Mutations in an antibody Fv against a cytosolic protein from Virgibacillus

Target sequence: MKTMYDIQQFLRKYGTFIYTGNRLGDLQMMELEINELYELGFIENKTYMEAKMILKKEITSTLKQKKGSH

Starting Fv, numbered sequentially along each chain: VH: QVQLVQSGAEVKKPGASVKVSCKASGYTATPADISWVRQAPGQGIEWMGWINPVTLTTNYAQKVQGRVTMTTDRSTSTAYMDLRSLRSDDTAVYYCARLDLLRSPSTGTLSSAIVWGQGTTVTVSS VL: DVVMTQSPLSLPVTLGQPASISCRSSQSLVDLVGKNSLNWFQQRPGQSPRRLIYKASIRDSGVPDRFSGSGSGTDFTLKISRVEAEDVGFYYCMQYVDDPRTFGGGTKVEIK

Predicted starting complex, target first:
């Protein structure tokens, strides 16, 4: 798991479709779903860490873009 | 409901191979690792490994590393465990298992269940 | 490998009395979100295993509330508040914090 596309494709396999029109909100909902699937045993440790790192990068980047547009 | 149906009992000679199948019956839209364990007569449960049916990533127990291959066929919803170079201490009941994801239609809440195959007896005659 | 040690190996119990099974791990079972990655399984004679407890303390669906799991880190307990005839069989703990996943040696519960 290396990209945001990979996370989206992974979540689709579990019936998760996140399109609220708010990128930050969408990213945070993806993170919550990834956490829940991990706790239920559907995601191994390595894949979970990779997904969390990618999501953290994207959330941080999205927050910086919001600050910069103020 | 998902059920796992395994192939029938096998009798093998030392040095042979065995391939046990594990077919999911019913709808299985959710991918999950397929795990294999075994239980020798009068012994506890021993983990053999797992395969992820999406990534095809495998993880094998060190005791069987190099002798086992776990595969899937998504078109038939069937997992396979192939154990080679059989020894008398491979005599056991072999089980497949997987998680089943449950999503409440009213709340969207996630939960899980574990589903087991019925077991396949493999006897390796010395 | 993570070594799982169960005690006792055999547990004769009078019907209606409590039972307690101990499981100890050679290393912490705490996962990446601070939860204990420990399962408890029941295996009735001639049957496939059945999960009773996951994450050390959460009962699986359909498991009677007389079963409870507790503990953290390296020390875990399965309790049956009142043993029934249907509870006869083998009980195994299993860790899933690290690969290979490993089982305890099992505890035989029987009615005396």
């Amino acid at each position: 798991m290396k990209t945001m596309y990979d996370i989206q494709q992974f979540l689709r396999k579990y019936g998760t479709f996140i399109y609220t029109g708010n990128r930050l909100g969408d990213l945070q909902m993806m993170e919550l779903e990834i956490n829940e699937l991990y706790e239920l045993g559907f995601i191994e440790n390595k894949t979970y860490m990779e997904a969390k790192m990618i999501l953290k990068k994207e959330i941080t980047s999205t927050l910086k873009q919001k600050k910069g547009s103020h | 409901q998902v059920q796992l149906v395994q192939s029938g009992a096998e009798v093998k000679k030392p040095g042979a191979s065995v391939k046990v199948s594990c077919k999911a019956s019913g709808y299985t839209a959710t991918p999950a690792d397929i795990s294999w364990v075994r239980q020798a007569p009068g012994q506890g449960i021993e983990w053999m490994g797992w395969i992820n049916p999406v990534t095809l990533t495998t993880n094998y127990a060190q005791k069987v590393q190099g002798r086992v291959t776990m595969t899937t066929d998504r078109s038939t919803s069937t997992a396979y465990m192939d154990l080679r170079s059989l020894r008398s201490d491979d005599t056991a009941v072999y089980y497949c298992a997987r998680l089943d994801l449950l999503r409440s239609p009213s709340t969207g809440t996630l939960s899980s269940a574990i589903v087991w195959g019925q077991g396949t007896t493999v006897t390796v005659s010395s | 490998d993570v070594v799982m040690t169960q005690s006792p190996l055999s547990l004769p119990v009078t019907l209606g009395q409590p039972a307690s099974i101990s499981c100890r791990s050679s290393q912490s079972l705490v996962d990446l979100v601070g939860k204990n990655s420990l399962n408890w399984f029941q295996q009735r004679p001639g049957q496939s295993p059945r999960r009773l407890i996951y994450k050390a303390s959460i009962r699986d669906s359909g498991v009677p509330d007389r079963f409870s799991g507790s503990g953290s880190g390296t020390d875990f307990t399965l309790k049956i508040s009142r043993v029934e005839a249907e509870d006869v069989g083998f009980y195994y703990c299993m860790q899933y914090v690290d690969d290979p996943r490993t089982f305890g040696g099992g505890t035989k519960v029987e009615i005396k």

All structures and effects on binding described here are computed predictions, not measurements.

1. VL D31 rests against target Y38. What happens on changing D to N at position 31? Predicted affinity rises, and this mutant replaces the starting Fv as the reference for further mutations. The asparagine keeps the contact, while VL K35 and VL K55 engage target E39, although two hydrogen bonds to target Y14 disappear. Removing a negative charge probably suits this acidic surface.

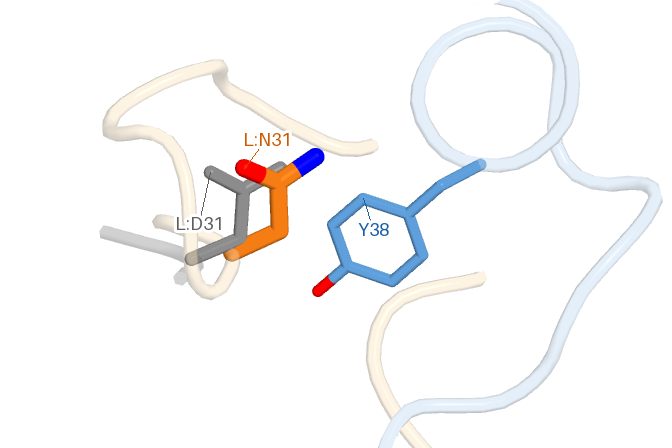
VL D to N at position 31 beside target Y38, with the old side chain gray, the new one orange and target residues blue. Here and below, any dashes link polar atoms that lie close in one sampled model; the text goes by what most predictions agree on, which may be fewer bonds.

2. VH L101 sits against target Y14, L37 and F42. What does L to R at position 101 do? Predicted binding is reduced, so leucine stays. The mutant cannot be placed reliably on the target, but a charged group is plausibly a poor match for this hydrophobic patch.

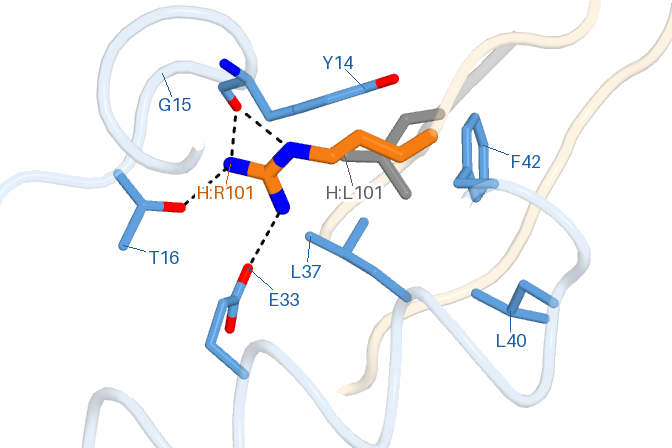
VH L to R at position 101, with target Y14, L37 and F42.

3. VH P31 touches target K13 and Y14, VH L99 meets target G41 and F42, VH L110 meets target E36 and L37, and VL Y54 grazes target L40. What follows from VH P to S at position 31, L to I at position 99 and L to F at position 110, plus VL Y to D at position 54? Predicted affinity falls, and the reference stands. No dependable bound structure emerges, and no single mutation can be blamed.

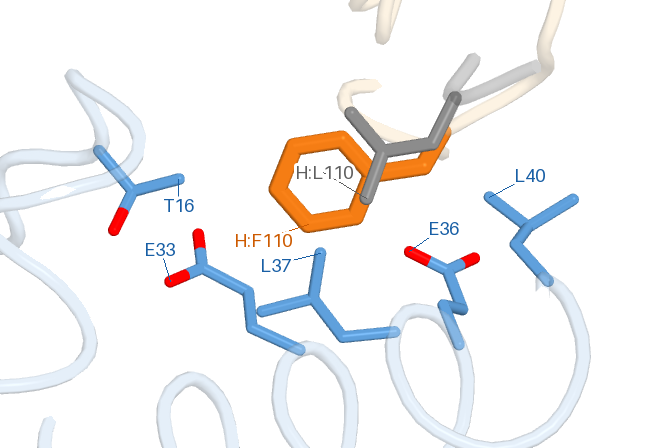
VH L to F at position 110, with target E36, L37 and L40.

4. VH A32 just brushes target F42. How does A to P at position 32 fare? Predicted binding is essentially unchanged, and alanine is retained. The proline makes no lasting target contact. VH V54 gains target F10 while VH P31 loses target Y14, shifts that may offset each other.

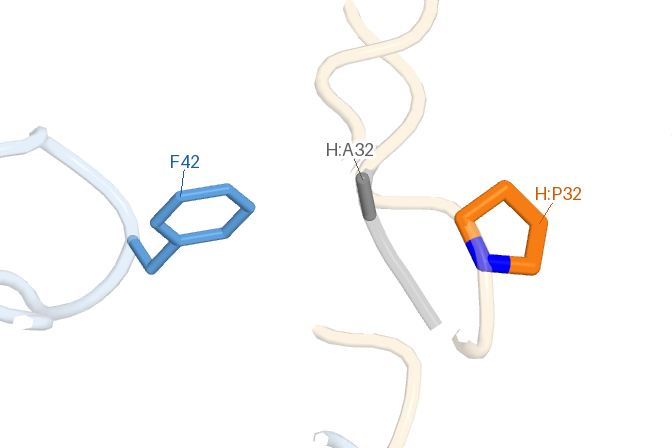
VH A to P at position 32, with target F42.

5. VH P31 contacts target K13 and Y14, VH L99 contacts target G41 and F42, and VH S111 skims target L40. VL L32 lies against target Y38, N45, Y48 and M49. What comes of VH P to G at position 31, L to W at position 99 and S to D at position 111, with VL L to Y at position 32? The combination reduces predicted binding and is dropped. Without a trustworthy model of the complex, the cause remains open.

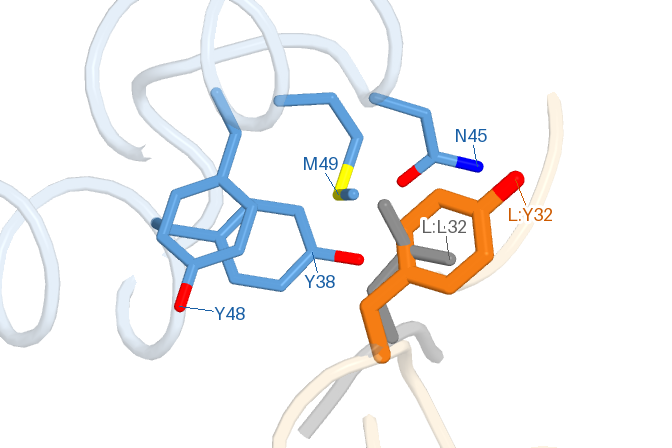
VL L to Y at position 32, with target Y38, N45, Y48 and M49.

6. VH D33 has no stable target contact, while VL V33 touches target Y38, E39 and Y48. What is the effect of VH D to I at position 33 with VL V to A at position 33? Predicted binding is improved, and both mutations enter the reference. The isoleucine reaches target F42, and the alanine keeps target Y38 and E39. Replacing a charge with a nonpolar group beside an aromatic ring may help, though neither mutation is tested alone.

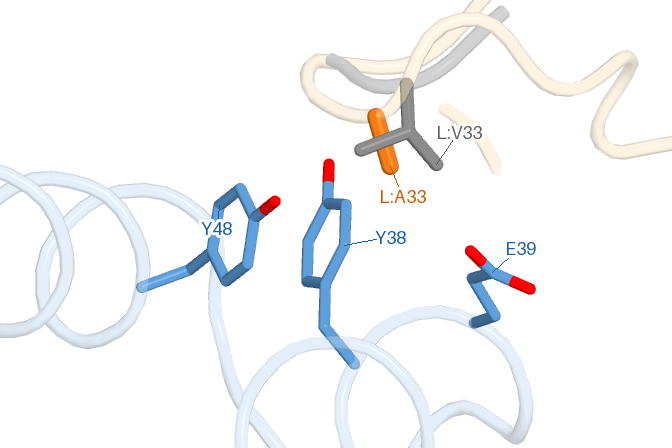
VL V to A at position 33, with target Y38, E39 and Y48.

7. VH L99 touches target F42, and VH R103 forms a hydrogen bond to target T16 and a salt bridge with target E33. What do L to F at position 99 and R to I at position 103 bring? Predicted affinity falls, and neither is kept. The phenylalanine still meets target F42, but the isoleucine merely rests against target T16. The lost polar bonds are a likely cause, although the added ring could also contribute.

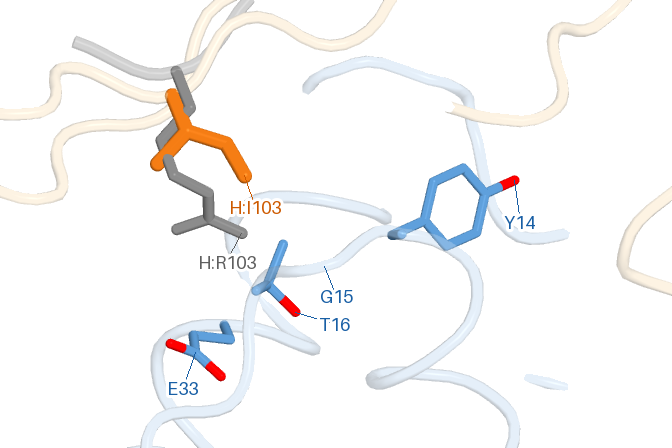
VH R to I at position 103, with target T16 and E33.

8. VH S106 makes no consistent contact with the target. What about S to V at position 106? Predicted affinity holds about level, so serine remains. Valine finds no partner either, which probably explains why the swap matters little.

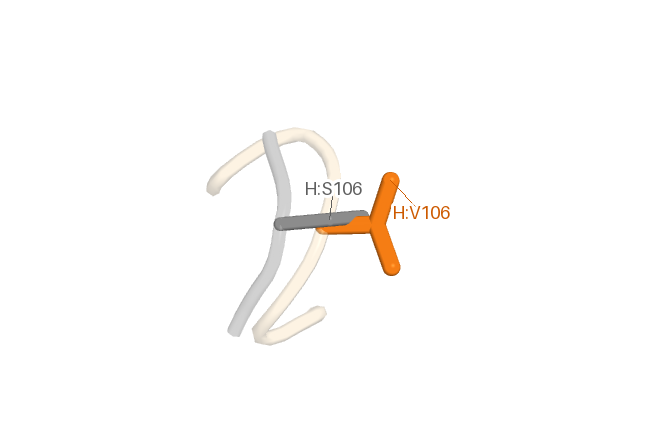
VH S to V at position 106, with no target residue near enough to show.

9. VH W50 touches target E44, VH L110 meets target E36 and L37, VH S112 grazes target L40 and F42, and VL A33 contacts target Y38 and E39. What results from VH W to M at position 50, L to F at position 110 and S to R at position 112, plus VL A to P at position 33? Predicted binding is greatly reduced, and the reference stays. The bound arrangement is uncertain. Extra bulk and charge near the hydrophobic patch, or a proline constraining the VL loop, could be responsible.

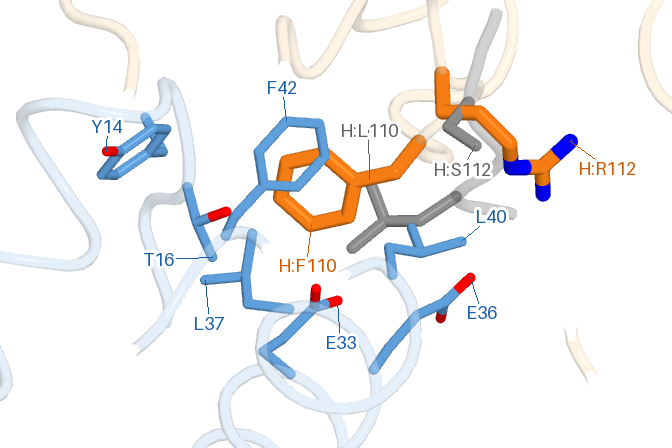
VH L to F at position 110 and S to R at position 112, with target E36, L37, L40 and F42.

10. VH N52 lightly touches target Y14 and F42, as VH S111 does target L40. How do N to K at position 52 and S to F at position 111 compare? They leave predicted binding much the same and are not adopted. The lysine forms a salt bridge with target E44 and a hydrogen bond to the backbone of target G41, while the phenylalanine only skims target L40. The cost of stripping water from charged groups may cancel the benefit of the new bonds.

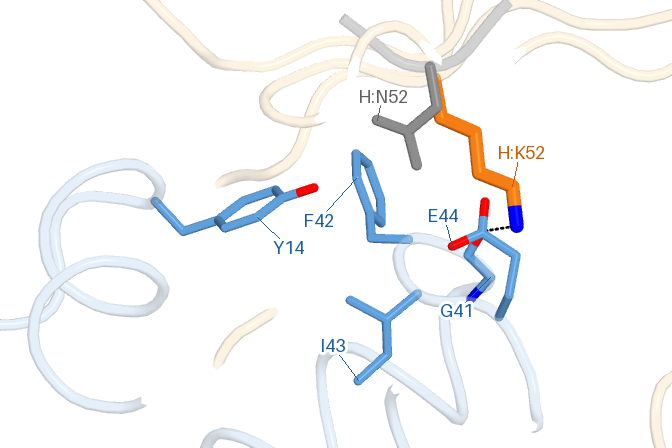
VH N to K at position 52, with target G41 and E44.

11. VL D99 lacks a steady partner on the target. What does D to Y at position 99 do? Predicted affinity rises, making this the new reference. The tyrosine lies against target E44 and hydrogen-bonds to it, although VL V97 loses its backbone bond to target N45. A longer, neutral hydrogen-bond donor probably suits a glutamate better than another acid does.

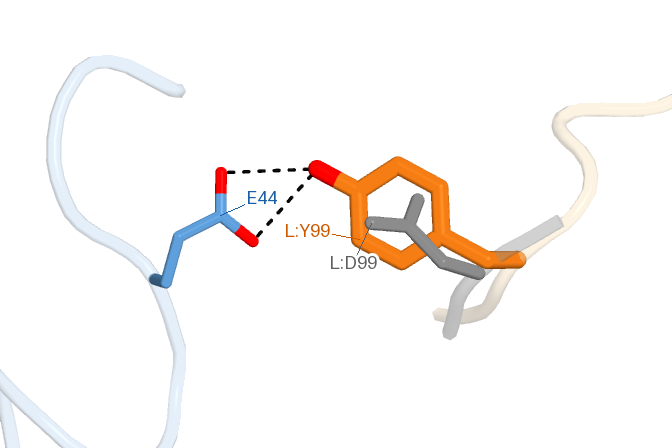
VL D to Y at position 99, with target E44.

12. VL L32 nestles among target Y38, N45, Y48 and M49, with a backbone hydrogen bond to that Y38. What follows from L to P at position 32? Predicted affinity falls sharply, and leucine stays. The backbone bond and the contact with target N45 vanish, as does the hydrogen bond from VL Y99 to target E44. Proline has no backbone NH to donate and restricts loop shape, either of which could explain the loss.

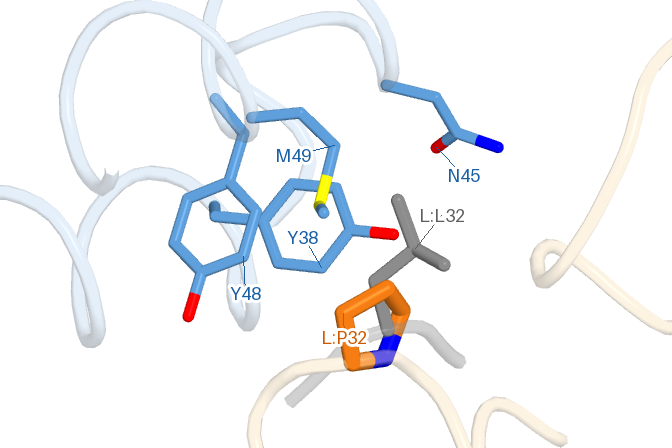
VL L to P at position 32, with target Y38, N45, Y48 and M49.

13. VH P53, T109 and I114 and VL R101 all lack persistent target contacts. What happens with VH P to L at position 53, T to R at position 109 and I to M at position 114, plus VL R to Y at position 101? Predicted binding is improved, and all four join the reference. Of these, only VH R109 engages the target, touching its L32 and forming salt bridges with its E33 and E36, while VL K55 loses a bridge to target E36. Charge pairing is a plausible reason, but the other mutations may act indirectly.

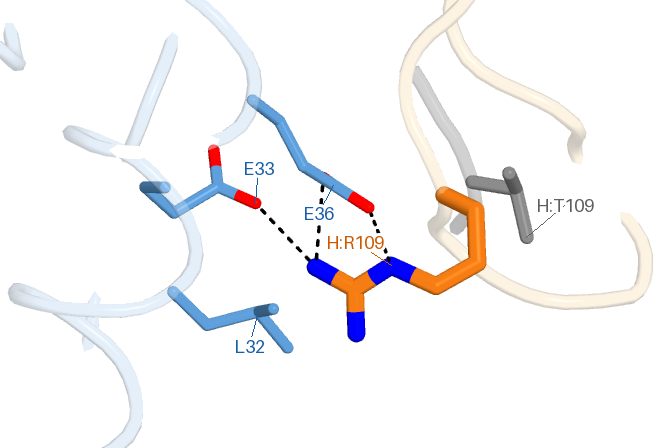
VH T to R at position 109, with target L32, E33 and E36.

14. VH N52 now hydrogen-bonds to target Y14, and VL V97 brushes target N45. How does VH N to W at position 52 fare alongside VL V to T at position 97? Predicted binding is strongly reduced, so both are discarded. The tryptophan keeps the bond and lies against target Y14, F42 and I43, while the threonine still just reaches target N45. VL Y99 loses its packing against target E44, but the contacts do not clearly explain so large a fall.

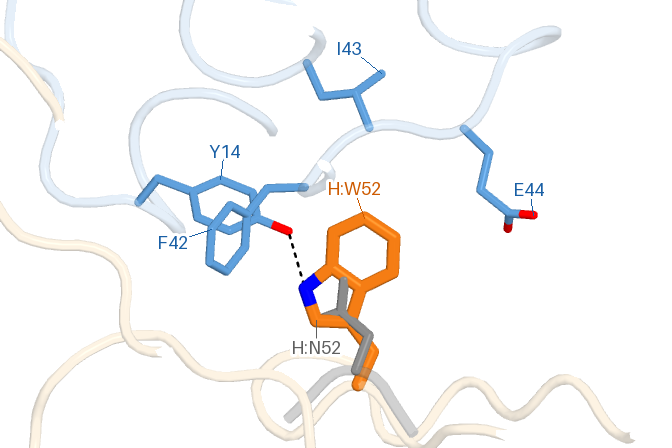
VH N to W at position 52, with target Y14, F42 and I43.

15. VL L32 still touches target Y38, N45, Y48 and M49 and holds its backbone bond. What does L to F at position 32 do? Predicted affinity is about the same, and the reference keeps leucine. Phenylalanine reproduces all these contacts, suggesting that the site has room for a larger nonpolar side chain.

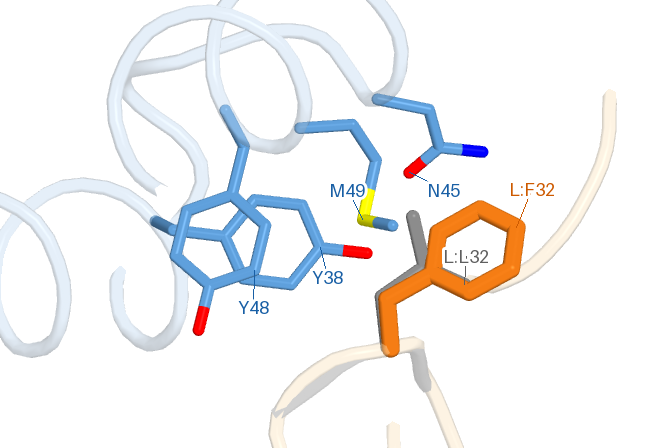
VL L to F at position 32, with target Y38, N45, Y48 and M49.

The best design is mutant 13, which also carries the mutations of mutants 1, 6 and 11. Its interface is modelled with confidence, and its predicted binding is greatly improved over the start.

Final sequence: VH: QVQLVQSGAEVKKPGASVKVSCKASGYTATPAIISWVRQAPGQGIEWMGWINLVTLTTNYAQKVQGRVTMTTDRSTSTAYMDLRSLRSDDTAVYYCARLDLLRSPSTGRLSSAMVWGQGTTVTVSS VL: DVVMTQSPLSLPVTLGQPASISCRSSQSLVNLAGKNSLNWFQQRPGQSPRRLIYKASIRDSGVPDRFSGSGSGTDFTLKISRVEAEDVGFYYCMQYVDYPYTFGGGTKVEIK

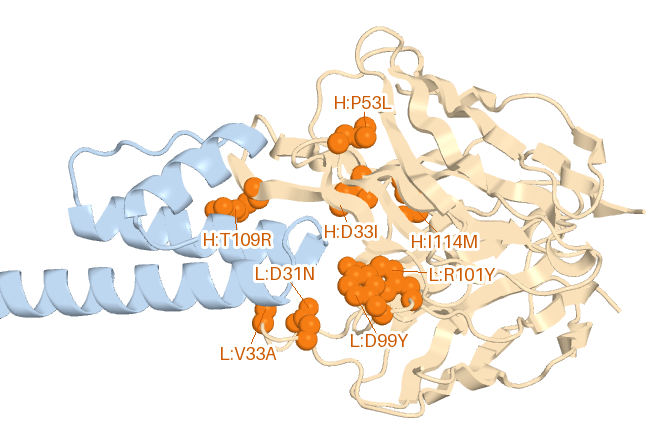
The final complex, with the target pale blue, the binder pale orange and side chains that differ from the start as orange spheres.

The predictions favor nonpolar side chains at VH 33, 99, 101 and 110 over the patch formed by target Y14, L37 and F42. At VL 32 they favor leucine or phenylalanine, with the backbone bond to target Y38 intact. The target's glutamates appear to suit positive or hydrogen-bonding partners: VH R103 and R109 for target E33 and E36, VL K55 for target E39, and VL Y99 for target E44.

The predictions argue against aspartate at VL 31 and 99, arginine at VH 101 and proline at VL 32. Replacements at VH 99, 103 and 110 and tryptophan at VH 52 also deserve caution, although they appear only in combinations. Added contacts alone do not ensure higher predicted affinity.